Mutating a nanobody against a MoaD/ThiS family protein

The target is a MoaD/ThiS family protein from Alphaproteobacteria: MNLRVSFMGITSSLTGTRELALQIPDTTTLRGLLDDLEQRYGPEFGQRVYRNAKPPRLLQMCTRIFINGNMVDDSALDEILPPPEDGGEYPDVLVFILPAATGG

The starting binder is a nanobody, numbered sequentially along its chain: QVQLVESGGGSVQAGGSLRLSCAASGYTDSIIFMAWFRQAPGKGDERVAVILIMNGRANYADSVKGRFTISQDNAKNTVYLQMNSLKPEDTALYYCASITTLSGDGGYNNWGQGTQVTVSS

Modelled complex:
């Protein structure tokens, strides 16, 4: 399937882009996508997105992932990415890391 | 930090059209998503449309697909909801909301007061 991944802030800096178009297997999970991005962009990307180096890898508390405008959490990691929604050409995944904030 | 003001509500006959506006002010550079929600009497809130500001990608509730269109004018910090082929069941208070980079839980952290849309049969 065709997929568009959007990056903001730190993930834009780590990847050198605001947007990436991918062609991936229709069976790709969110975890599979994030692992592929880590392989493509290096271990710092994975370290900022995941809180664990070894399985089971969970999202950092500051990681925000939106699939077609819907925020997802750790329960979505092993879900197959949804196909393009009606009216869209391909699914859109935003990977964003909250900026460092007070208290936390 | 961000203030949202809706306009464009009113009364219309079934089959008609309305265009809603949501003007953002304040720290608008922090906005990631803008969305339109509606609340009908005795029902819960429904997100009818959402737009990712950085690229203009939109997603819609099934109940409005093909009839409603969300769009943006970033020069005016405004999003629009074009509502066509309106039905009586579209009668609701419509309000906009935003998710910003300052949202600690990743949810909507700014809300407008809303504008009433009434569709008569």
């Amino acid at each position: 399937m065709n997929l568009r991944v959007s990056f903001m802030g730190i993930t834009s800096s780590l990847t050198g882009t605001r947007e990436l178009a991918l062609q991936i297997p229709d069976t790709t999970t969110l975890r599979g996508l994030l692992d592929d991005l880590e392989q493509r962009y290096g271990p710092e990307f994975g370290q900022r997105v995941y809180r664990n180096a070894k399985p089971p890898r969970l999202l950092q508390m500051c990681t925000r992932i939106f699939i077609n405008g819907n925020m997802v959490d750790d329960s979505a990691l092993d879900e197959i990415l949804p196909p393009p929604e009606d009216g869209g050409e391909y699914p859109d995944v935003l990977v964003f890391i909250l900026p460092a904030a007070t208290g936390g | 930090q961000v203030q949202l003001v809706e306009s464009g509500g009113g009364s219309v006959q079934a089959g008609g059209s309305l265009r809603l506006s949501c003007a953002a002010s304040g720290y608008t550079d922090s906005i990631i998503f803008m969305a339109w929600f509606r609340q009908a009497p005795g029902k819960g809130d429904e997100r009818v449309a959402v737009i990712l500001i950085m690229n203009g990608r939109a997603n819609y509730a099934d109940s409005v697909k093909g009839r409603f269109t969300i769009s943006q004018d970033n020069a005016k910090n405004t999003v629009y909801l074009q509502m066509n082929s309106l039905k009586p069941e579209d009668t609701a208070l419509y309000y906009c909301a935003s998710i910003t980079t300052l949202s600690g839980d990743g949810g909507y952290n700014n809300w407008g007061q809303g504008t009433q849309v009434t569709v008569s049969s």

All structures and binding outcomes here are computed predictions, not laboratory measurements.

1. How do asparagine 59 to histidine and glycine 104 to glutamine affect the starting binder? Asn59, in CDR2, rests against the target's Asn68, while Gly104, in CDR3, hydrogen-bonds through its backbone to the target's Arg64. The variant is predicted to outperform the start and becomes the parent sequence. Both contacts persist and the binder's Lys65 leaves the target's Asp86, which neither explains the gain nor singles out one mutation.

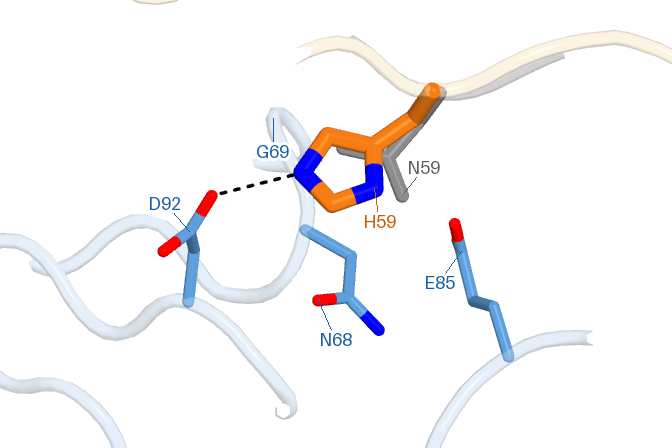
Asparagine 59 to histidine near the target's Asn68 and Glu85, with the old side chain gray, the new one orange and target residues blue. Throughout, dashed lines are the polar contacts of just the one model drawn; the text goes by what most predictions agree on, which may be fewer bonds.

2. Does threonine 101 to lysine make a better or a worse binder? This CDR3 threonine lies against the target's Phe96. Neither: predicted binding stays comparable, and the parent sequence is kept. Lys101 also touches Phe96, perhaps because its hydrocarbon stem can stand in for threonine's methyl group.

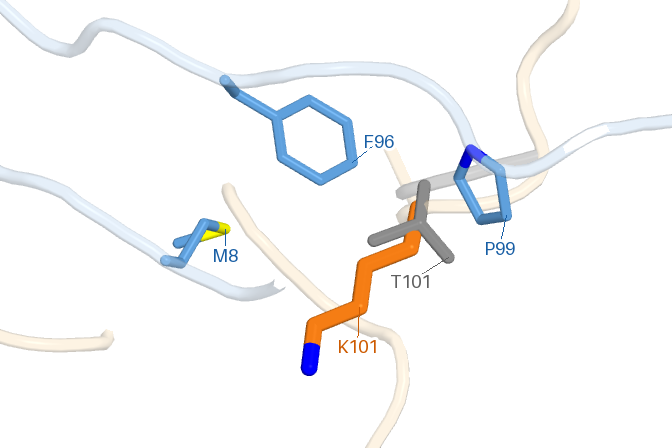
Threonine 101 to lysine, with the target's Met8, Phe96 and Pro99.

3. Do arginine 57 to methionine and glycine 106 to phenylalanine weaken the interaction? Arg57, in CDR2, forms a salt bridge with the target's Asp92, hydrogen-bonds to its Tyr90 backbone and lies against its like-charged Arg4. Gly106, in CDR3, only grazes the target's Arg64, Phe66 and Met71. Yes, the modelled interaction weakens, so both are dropped. Met57 touches the same neighbors without the polar bonds. Phe106 reaches the target's Arg64, Phe66, Phe96 and Leu98, while the binder's Thr101 loses Phe96. Lost polar bonds or a crowding ring could be responsible.

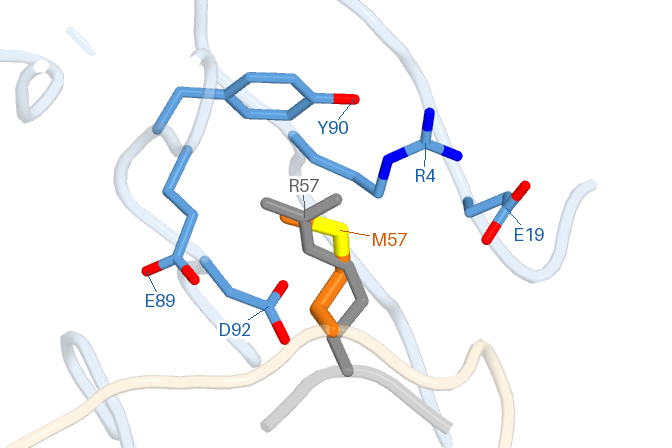
Arginine 57 to methionine, with the target's Arg4, Tyr90 and Asp92.

4. What happens if we introduce leucine 52 to isoleucine and arginine 57 to tyrosine? Leu52, in CDR2, just brushes the target's Ser6 and Leu94, and Arg57 bonds to its Asp92 and Tyr90. Predicted binding weakens greatly, and the parent sequence stays. Ile52 now meets Asp92, while Tyr57 lies against the target's Arg4 and hydrogen-bonds to its Glu19. Asp92 thus trades a charged partner for a greasy neighbor, a plausible cost, though the mutations cannot be separated.

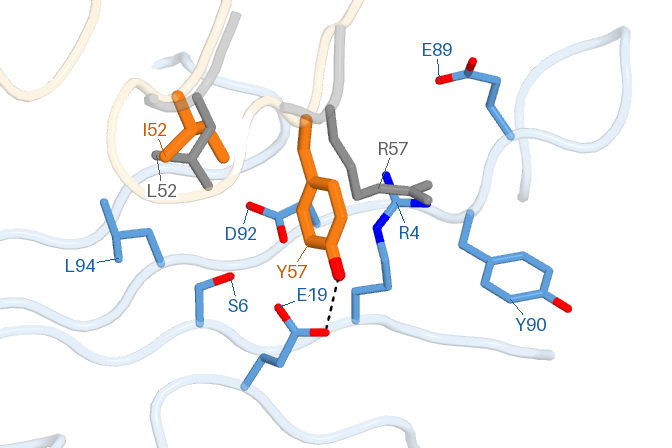
Arginine 57 to tyrosine and leucine 52 to isoleucine, with the target's Arg4, Glu19 and Asp92.

5. Is methionine 54 to tyrosine deleterious to binding? Met54, in CDR2, sits against the target's Ser6 and Arg18. Yes, it is predicted to be strongly deleterious and is discarded. Tyr54 touches the target's Ser6, Met8 and Leu94. Nearby, the binder's Asn55 loses its hydrogen bond to Ser6, and its Leu52 meets the target's Asp92. A rigid ring probably fits this spot less well than flexible methionine.

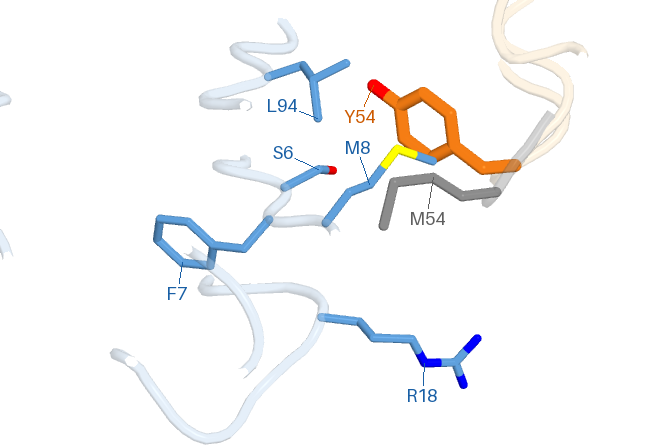
Methionine 54 to tyrosine, with the target's Ser6, Met8, Arg18 and Leu94.

6. Is a variant with isoleucine 32 to lysine and phenylalanine 33 to tyrosine likely to gain or lose affinity? In CDR1, Ile32 contacts the target's Met8 and Phe96, and Phe33 contacts its Phe66, Gly69 and Leu94. It is predicted to lose a great deal and is set aside. No reliable bound arrangement emerges. Burying a charge or a hydroxyl on this hydrophobic surface may be costly, but either mutation could be to blame.

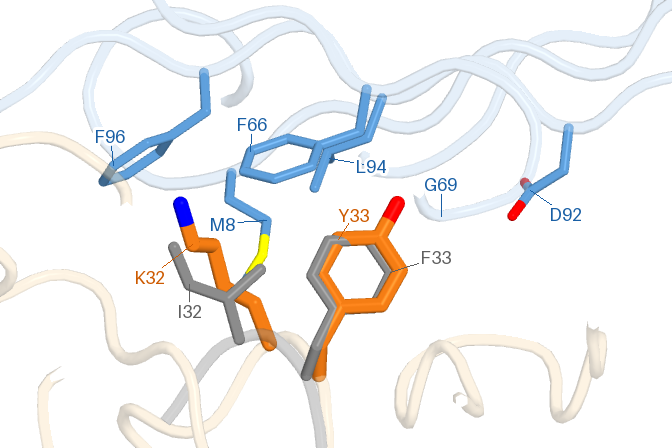
Isoleucine 32 to lysine and phenylalanine 33 to tyrosine, with the target's Met8, Phe66, Leu94 and Phe96.

7. How does the variant with histidine 59 to asparagine and threonine 101 to phenylalanine compare with the parent sequence? His59 touches the target's Asn68, and Thr101 its Phe96. It is predicted to underperform and is not kept. Asn59 retains Asn68, and Phe101 adds the target's Pro99 to Phe96. The contacts do not explain the loss, although the return to asparagine may undo some of the earlier gain.

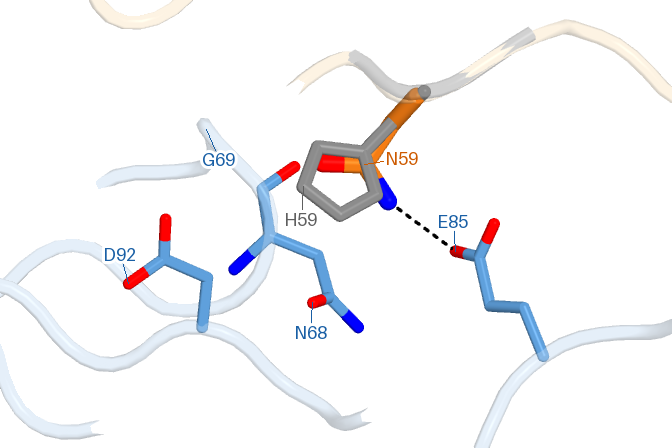
Histidine 59 to asparagine, with the target's Asn68, Gly69 and Glu85.

8. Do phenylalanine 33 to methionine and methionine 54 to tyrosine give a better or a worse binder? Phe33 covers the target's Phe66, Gly69 and Leu94, and Met54 meets its Ser6 and Arg18. The prediction is a worse binder, so neither is retained. Met33 lets go of Leu94, which Tyr54 touches along with the target's Ser6 and Met8. The binder's Ile32 gains Phe66, and its Asn55 switches from Ser6 to the target's Asp92. The loss is smaller than with Tyr54 alone, so a flexible Met33 may partly accommodate that ring.

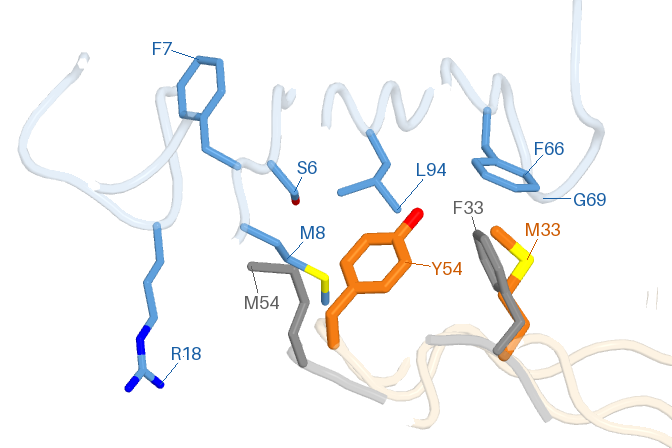
Phenylalanine 33 to methionine and methionine 54 to tyrosine, with the target's Ser6, Met8, Phe66 and Leu94.

9. Do methionine 54 to tryptophan and isoleucine 99 to phenylalanine weaken the interaction? Met54 lies by the target's Ser6 and Arg18, and Ile99, in CDR3, against its Phe66. Yes, the computed interaction is far weaker, and both are dropped. Phe99 keeps Phe66, while Trp54 hydrogen-bonds to Ser6 and reaches the target's Met8 and Leu94. The binder's Phe33 loses Leu94 and its Asn55 loses Ser6. Bulk at 54 may again displace neighbors, though Phe99 could contribute.

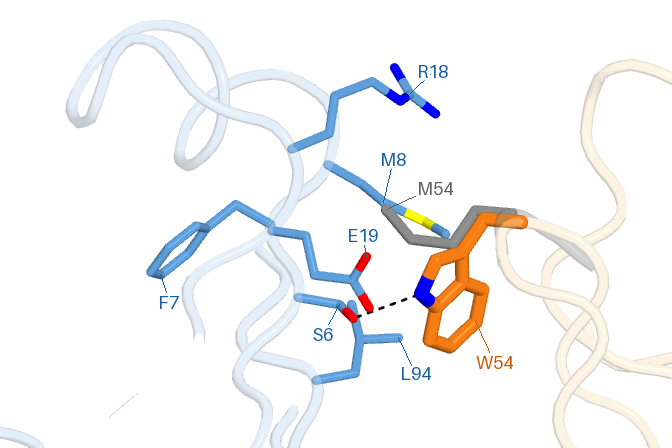
Methionine 54 to tryptophan, with the target's Ser6, Met8, Arg18 and Leu94.

10. What would arginine 57 to asparagine do to binding? Arg57 pairs with the target's Asp92 and bonds to its Tyr90 backbone, close to its positive Arg4. Little change is predicted, and the parent sequence keeps arginine. Asn57 contacts only Asp92, through a hydrogen bond. A neutral polar partner for Asp92 seems sufficient, perhaps because it also removes the repulsion with Arg4.

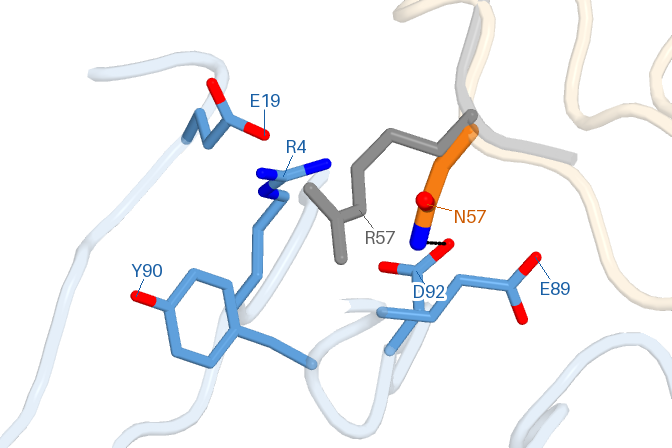
Arginine 57 to asparagine, with the target's Arg4, Tyr90 and Asp92.

11. Are phenylalanine 33 to histidine and glycine 106 to isoleucine deleterious? Phe33 rests on the target's Phe66, Gly69 and Leu94, and Gly106 skims its Arg64, Phe66 and Met71. Yes, the pair is predicted to be highly deleterious and is discarded. The variant finds no dependable placement on the target. A polar ring may suit the hydrophobic patch poorly, or CDR3 may need glycine's small size and flexibility.

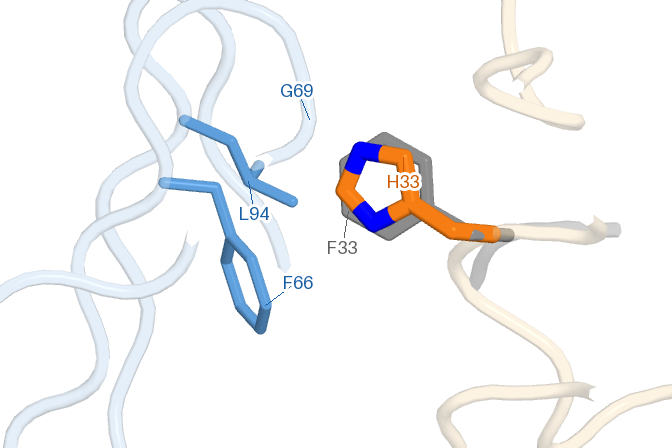
Phenylalanine 33 to histidine, with the target's Phe66, Gly69 and Leu94.

12. Is the leucine 52 to valine variant likely to gain or lose affinity? Leu52 makes only glancing contact with the target's Ser6 and Leu94. A large loss is predicted, so leucine stays. The complex cannot be modelled with confidence, which such light contacts do not explain. Leucine may help shape CDR2 in a way that valine and isoleucine, both branched next to the backbone, cannot.

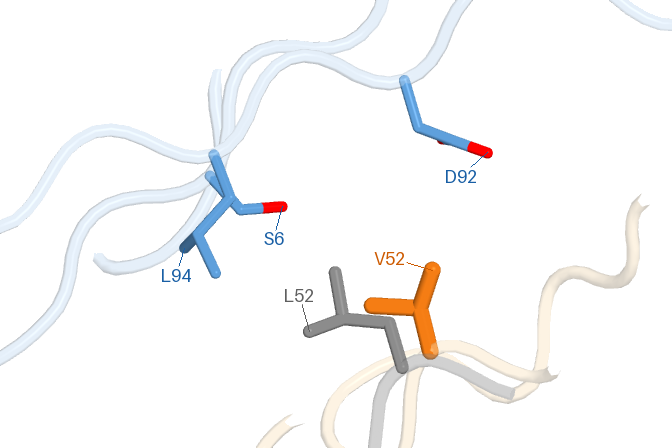
Leucine 52 to valine, with the target's Ser6, Asp92 and Leu94.

13. How does serine 103 to methionine affect the binder? Ser103, in CDR3, hardly reaches the target's Arg64 and Leu98. The variant is predicted to outperform the parent sequence and replaces it. Met103 settles against the target's Arg64, Phe66, Phe96 and Leu98. Its long, flexible, nonpolar side chain probably covers hydrophobic surface that serine leaves open.

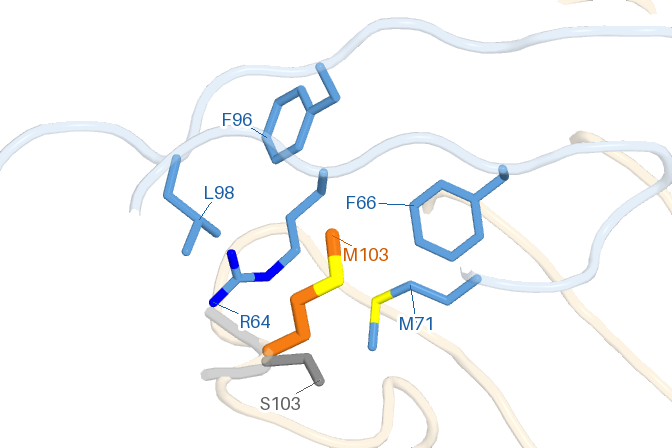
Serine 103 to methionine, with the target's Arg64, Phe66, Phe96 and Leu98.

14. Do asparagine 55 to histidine and aspartate 105 to tyrosine make a better or a worse binder? Asn55, in CDR2, hydrogen-bonds to the target's Ser6, and Asp105, in CDR3, grazes its Met71. The predicted binder is worse, and neither mutation is kept. His55 moves against the target's Glu19, while Tyr105 finds no lasting contact. The binder's Arg57 gains bonds to Ser6 and Glu19, but its Met54 loses Ser6 and its Lys65 loses a salt bridge to the target's Glu85. This rearrangement may cost more than it returns.

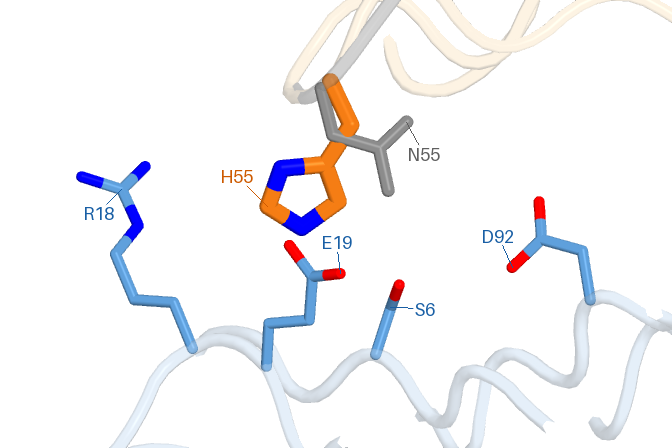
Asparagine 55 to histidine, with the target's Ser6 and Glu19.

15. Do histidine 59 to asparagine and threonine 101 to leucine weaken the interaction? His59 lies against the target's Asn68, and Thr101 against its Phe96. Yes, a weaker interaction is predicted, so the parent sequence stands. The new residues keep the same partners, leaving the loss unexplained. Both variants that restore Asn59 fall back, which hints that histidine helps, but both also change position 101.

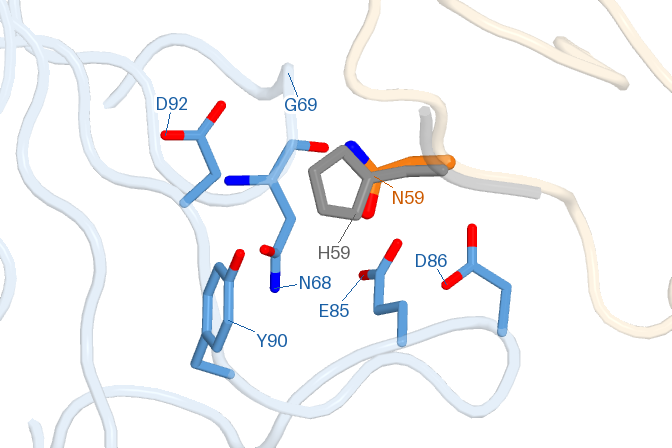
Histidine 59 to asparagine, with the target's Asn68, Glu85 and Asp86.

16. What happens to binding with isoleucine 32 to leucine? Ile32 nestles against the target's Met8 and Phe96. Binding is predicted to weaken, and isoleucine is retained. Leu32 touches the same residues, but the binder's framework Lys65 loses its salt bridge to the target's Glu85. Since the two side chains differ mainly in branching, shape seems to matter here as well as hydrophobicity.

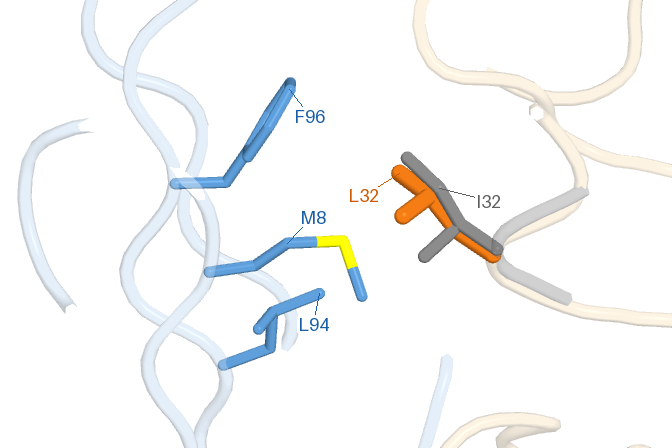
Isoleucine 32 to leucine, with the target's Met8, Leu94 and Phe96.

17. Are methionine 54 to tyrosine and alanine 58 to histidine deleterious? Met54 contacts the target's Ser6 and Arg18, and Ala58, in CDR2, just brushes its Glu89. Yes, severely so in the prediction, and both are dropped. Tyr54 hydrogen-bonds to Ser6 and the Arg18 backbone and touches the target's Met8, while His58 has no stable partner. The binder's His59 and Lys65 gain the target's Glu85 and Asp86, respectively. These added contacts do not explain the loss, but it matches the result for Tyr54 alone.

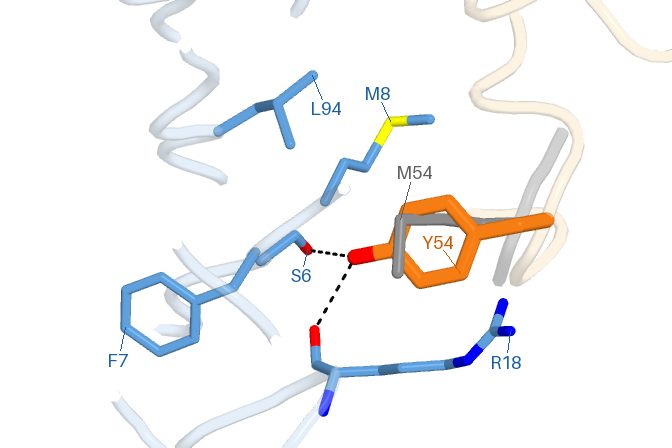
Methionine 54 to tyrosine, with the target's Ser6, Met8 and Arg18.

18. Is a variant with isoleucine 32 to threonine and methionine 54 to isoleucine likely to gain or lose affinity? Ile32 meets the target's Met8 and Phe96, and Met54 its Ser6 and Arg18. It is expected to lose heavily and is set aside. No trustworthy binding geometry emerges. Threonine offers less nonpolar surface, and isoleucine lacks methionine's reach and flexibility, so either could be the cause.

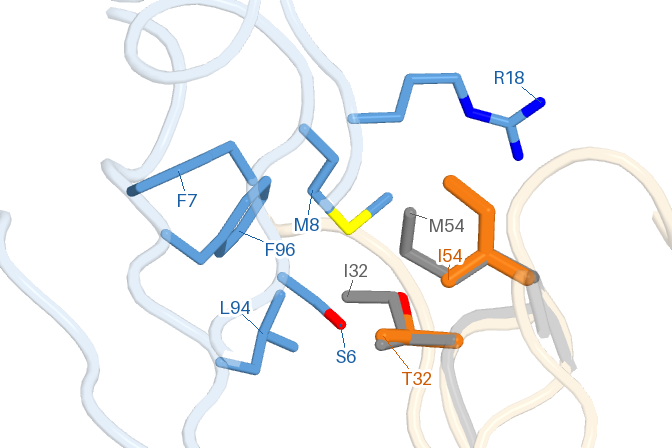
Isoleucine 32 to threonine and methionine 54 to isoleucine, overlaid on the parent sequence's pose, with the target's Ser6, Met8, Arg18 and Phe96.

19. How do asparagine 55 to arginine and glutamine 104 to aspartate affect the binder? Asn55 hydrogen-bonds to the target's Ser6, and Gln104 by now only skims its Arg64. The variant is predicted to underperform the parent sequence and is not kept. Arg55 forms a salt bridge with the target's Glu19, while Asp104 makes no consistent contact. The binder's Met54 loses Ser6 and the target's Arg18, and its Arg57 loses contact with the target's Arg4. Reaching for Glu19 may pull CDR2 out of place, though Asp104 could share the blame.

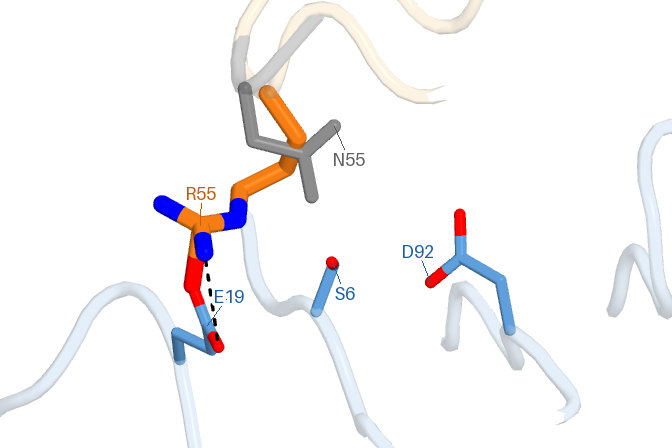
Asparagine 55 to arginine, with the target's Ser6, Glu19 and Asp92.

The best design carries asparagine 59 to histidine, serine 103 to methionine and glycine 104 to glutamine. It is predicted to bind far better than the start, with moderate confidence in the modelled interface.

Its sequence is: QVQLVESGGGSVQAGGSLRLSCAASGYTDSIIFMAWFRQAPGKGDERVAVILIMNGRAHYADSVKGRFTISQDNAKNTVYLQMNSLKPEDTALYYCASITTLMQDGGYNNWGQGTQVTVSS

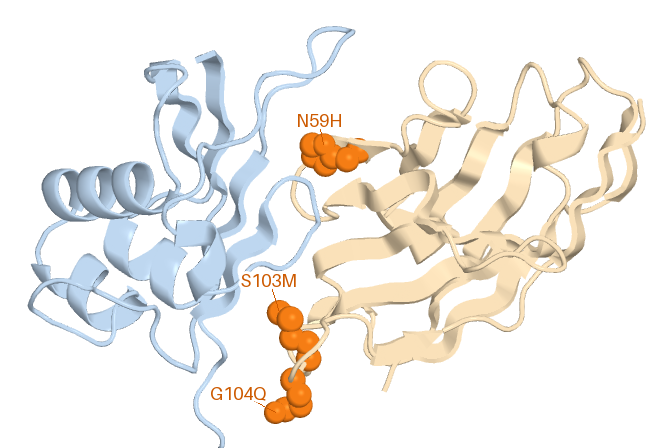
The final complex, with the target pale blue, the binder pale orange and side chains that differ from the start as orange spheres.

The predictions favor well-fitted nonpolar side chains over the target's Met8, Phe66, Leu94, Phe96 and Leu98. The binder supplies Ile32, Phe33, Ile99 and Met103, the last being the only gain traced to a single mutation. Position 101, beside the target's Phe96, accepts threonine or lysine.

In CDR2, they favor leucine at 52, flexible methionine at 54 and a small hydrogen-bonding asparagine at 55, near the target's Ser6. Position 57 does best with a polar partner for the target's Asp92, either arginine or asparagine. His59 and Gln104 are favored as a pair. From the framework, Arg47 hydrogen-bonds to the target's loop from Asn68 to Asn70 and Lys65 pairs with its Glu85, though neither is varied here.

The predictions argue against aromatic rings at 54, valine at 52 and even leucine at 32. Less certainly, because these come in paired mutations, they disfavor more polar residues at 32 and 33, bulk at 106, and side chains at 55 or 57 that reach for the target's Glu19. Extra contacts are no guarantee of better predicted binding, especially when they unseat existing ones.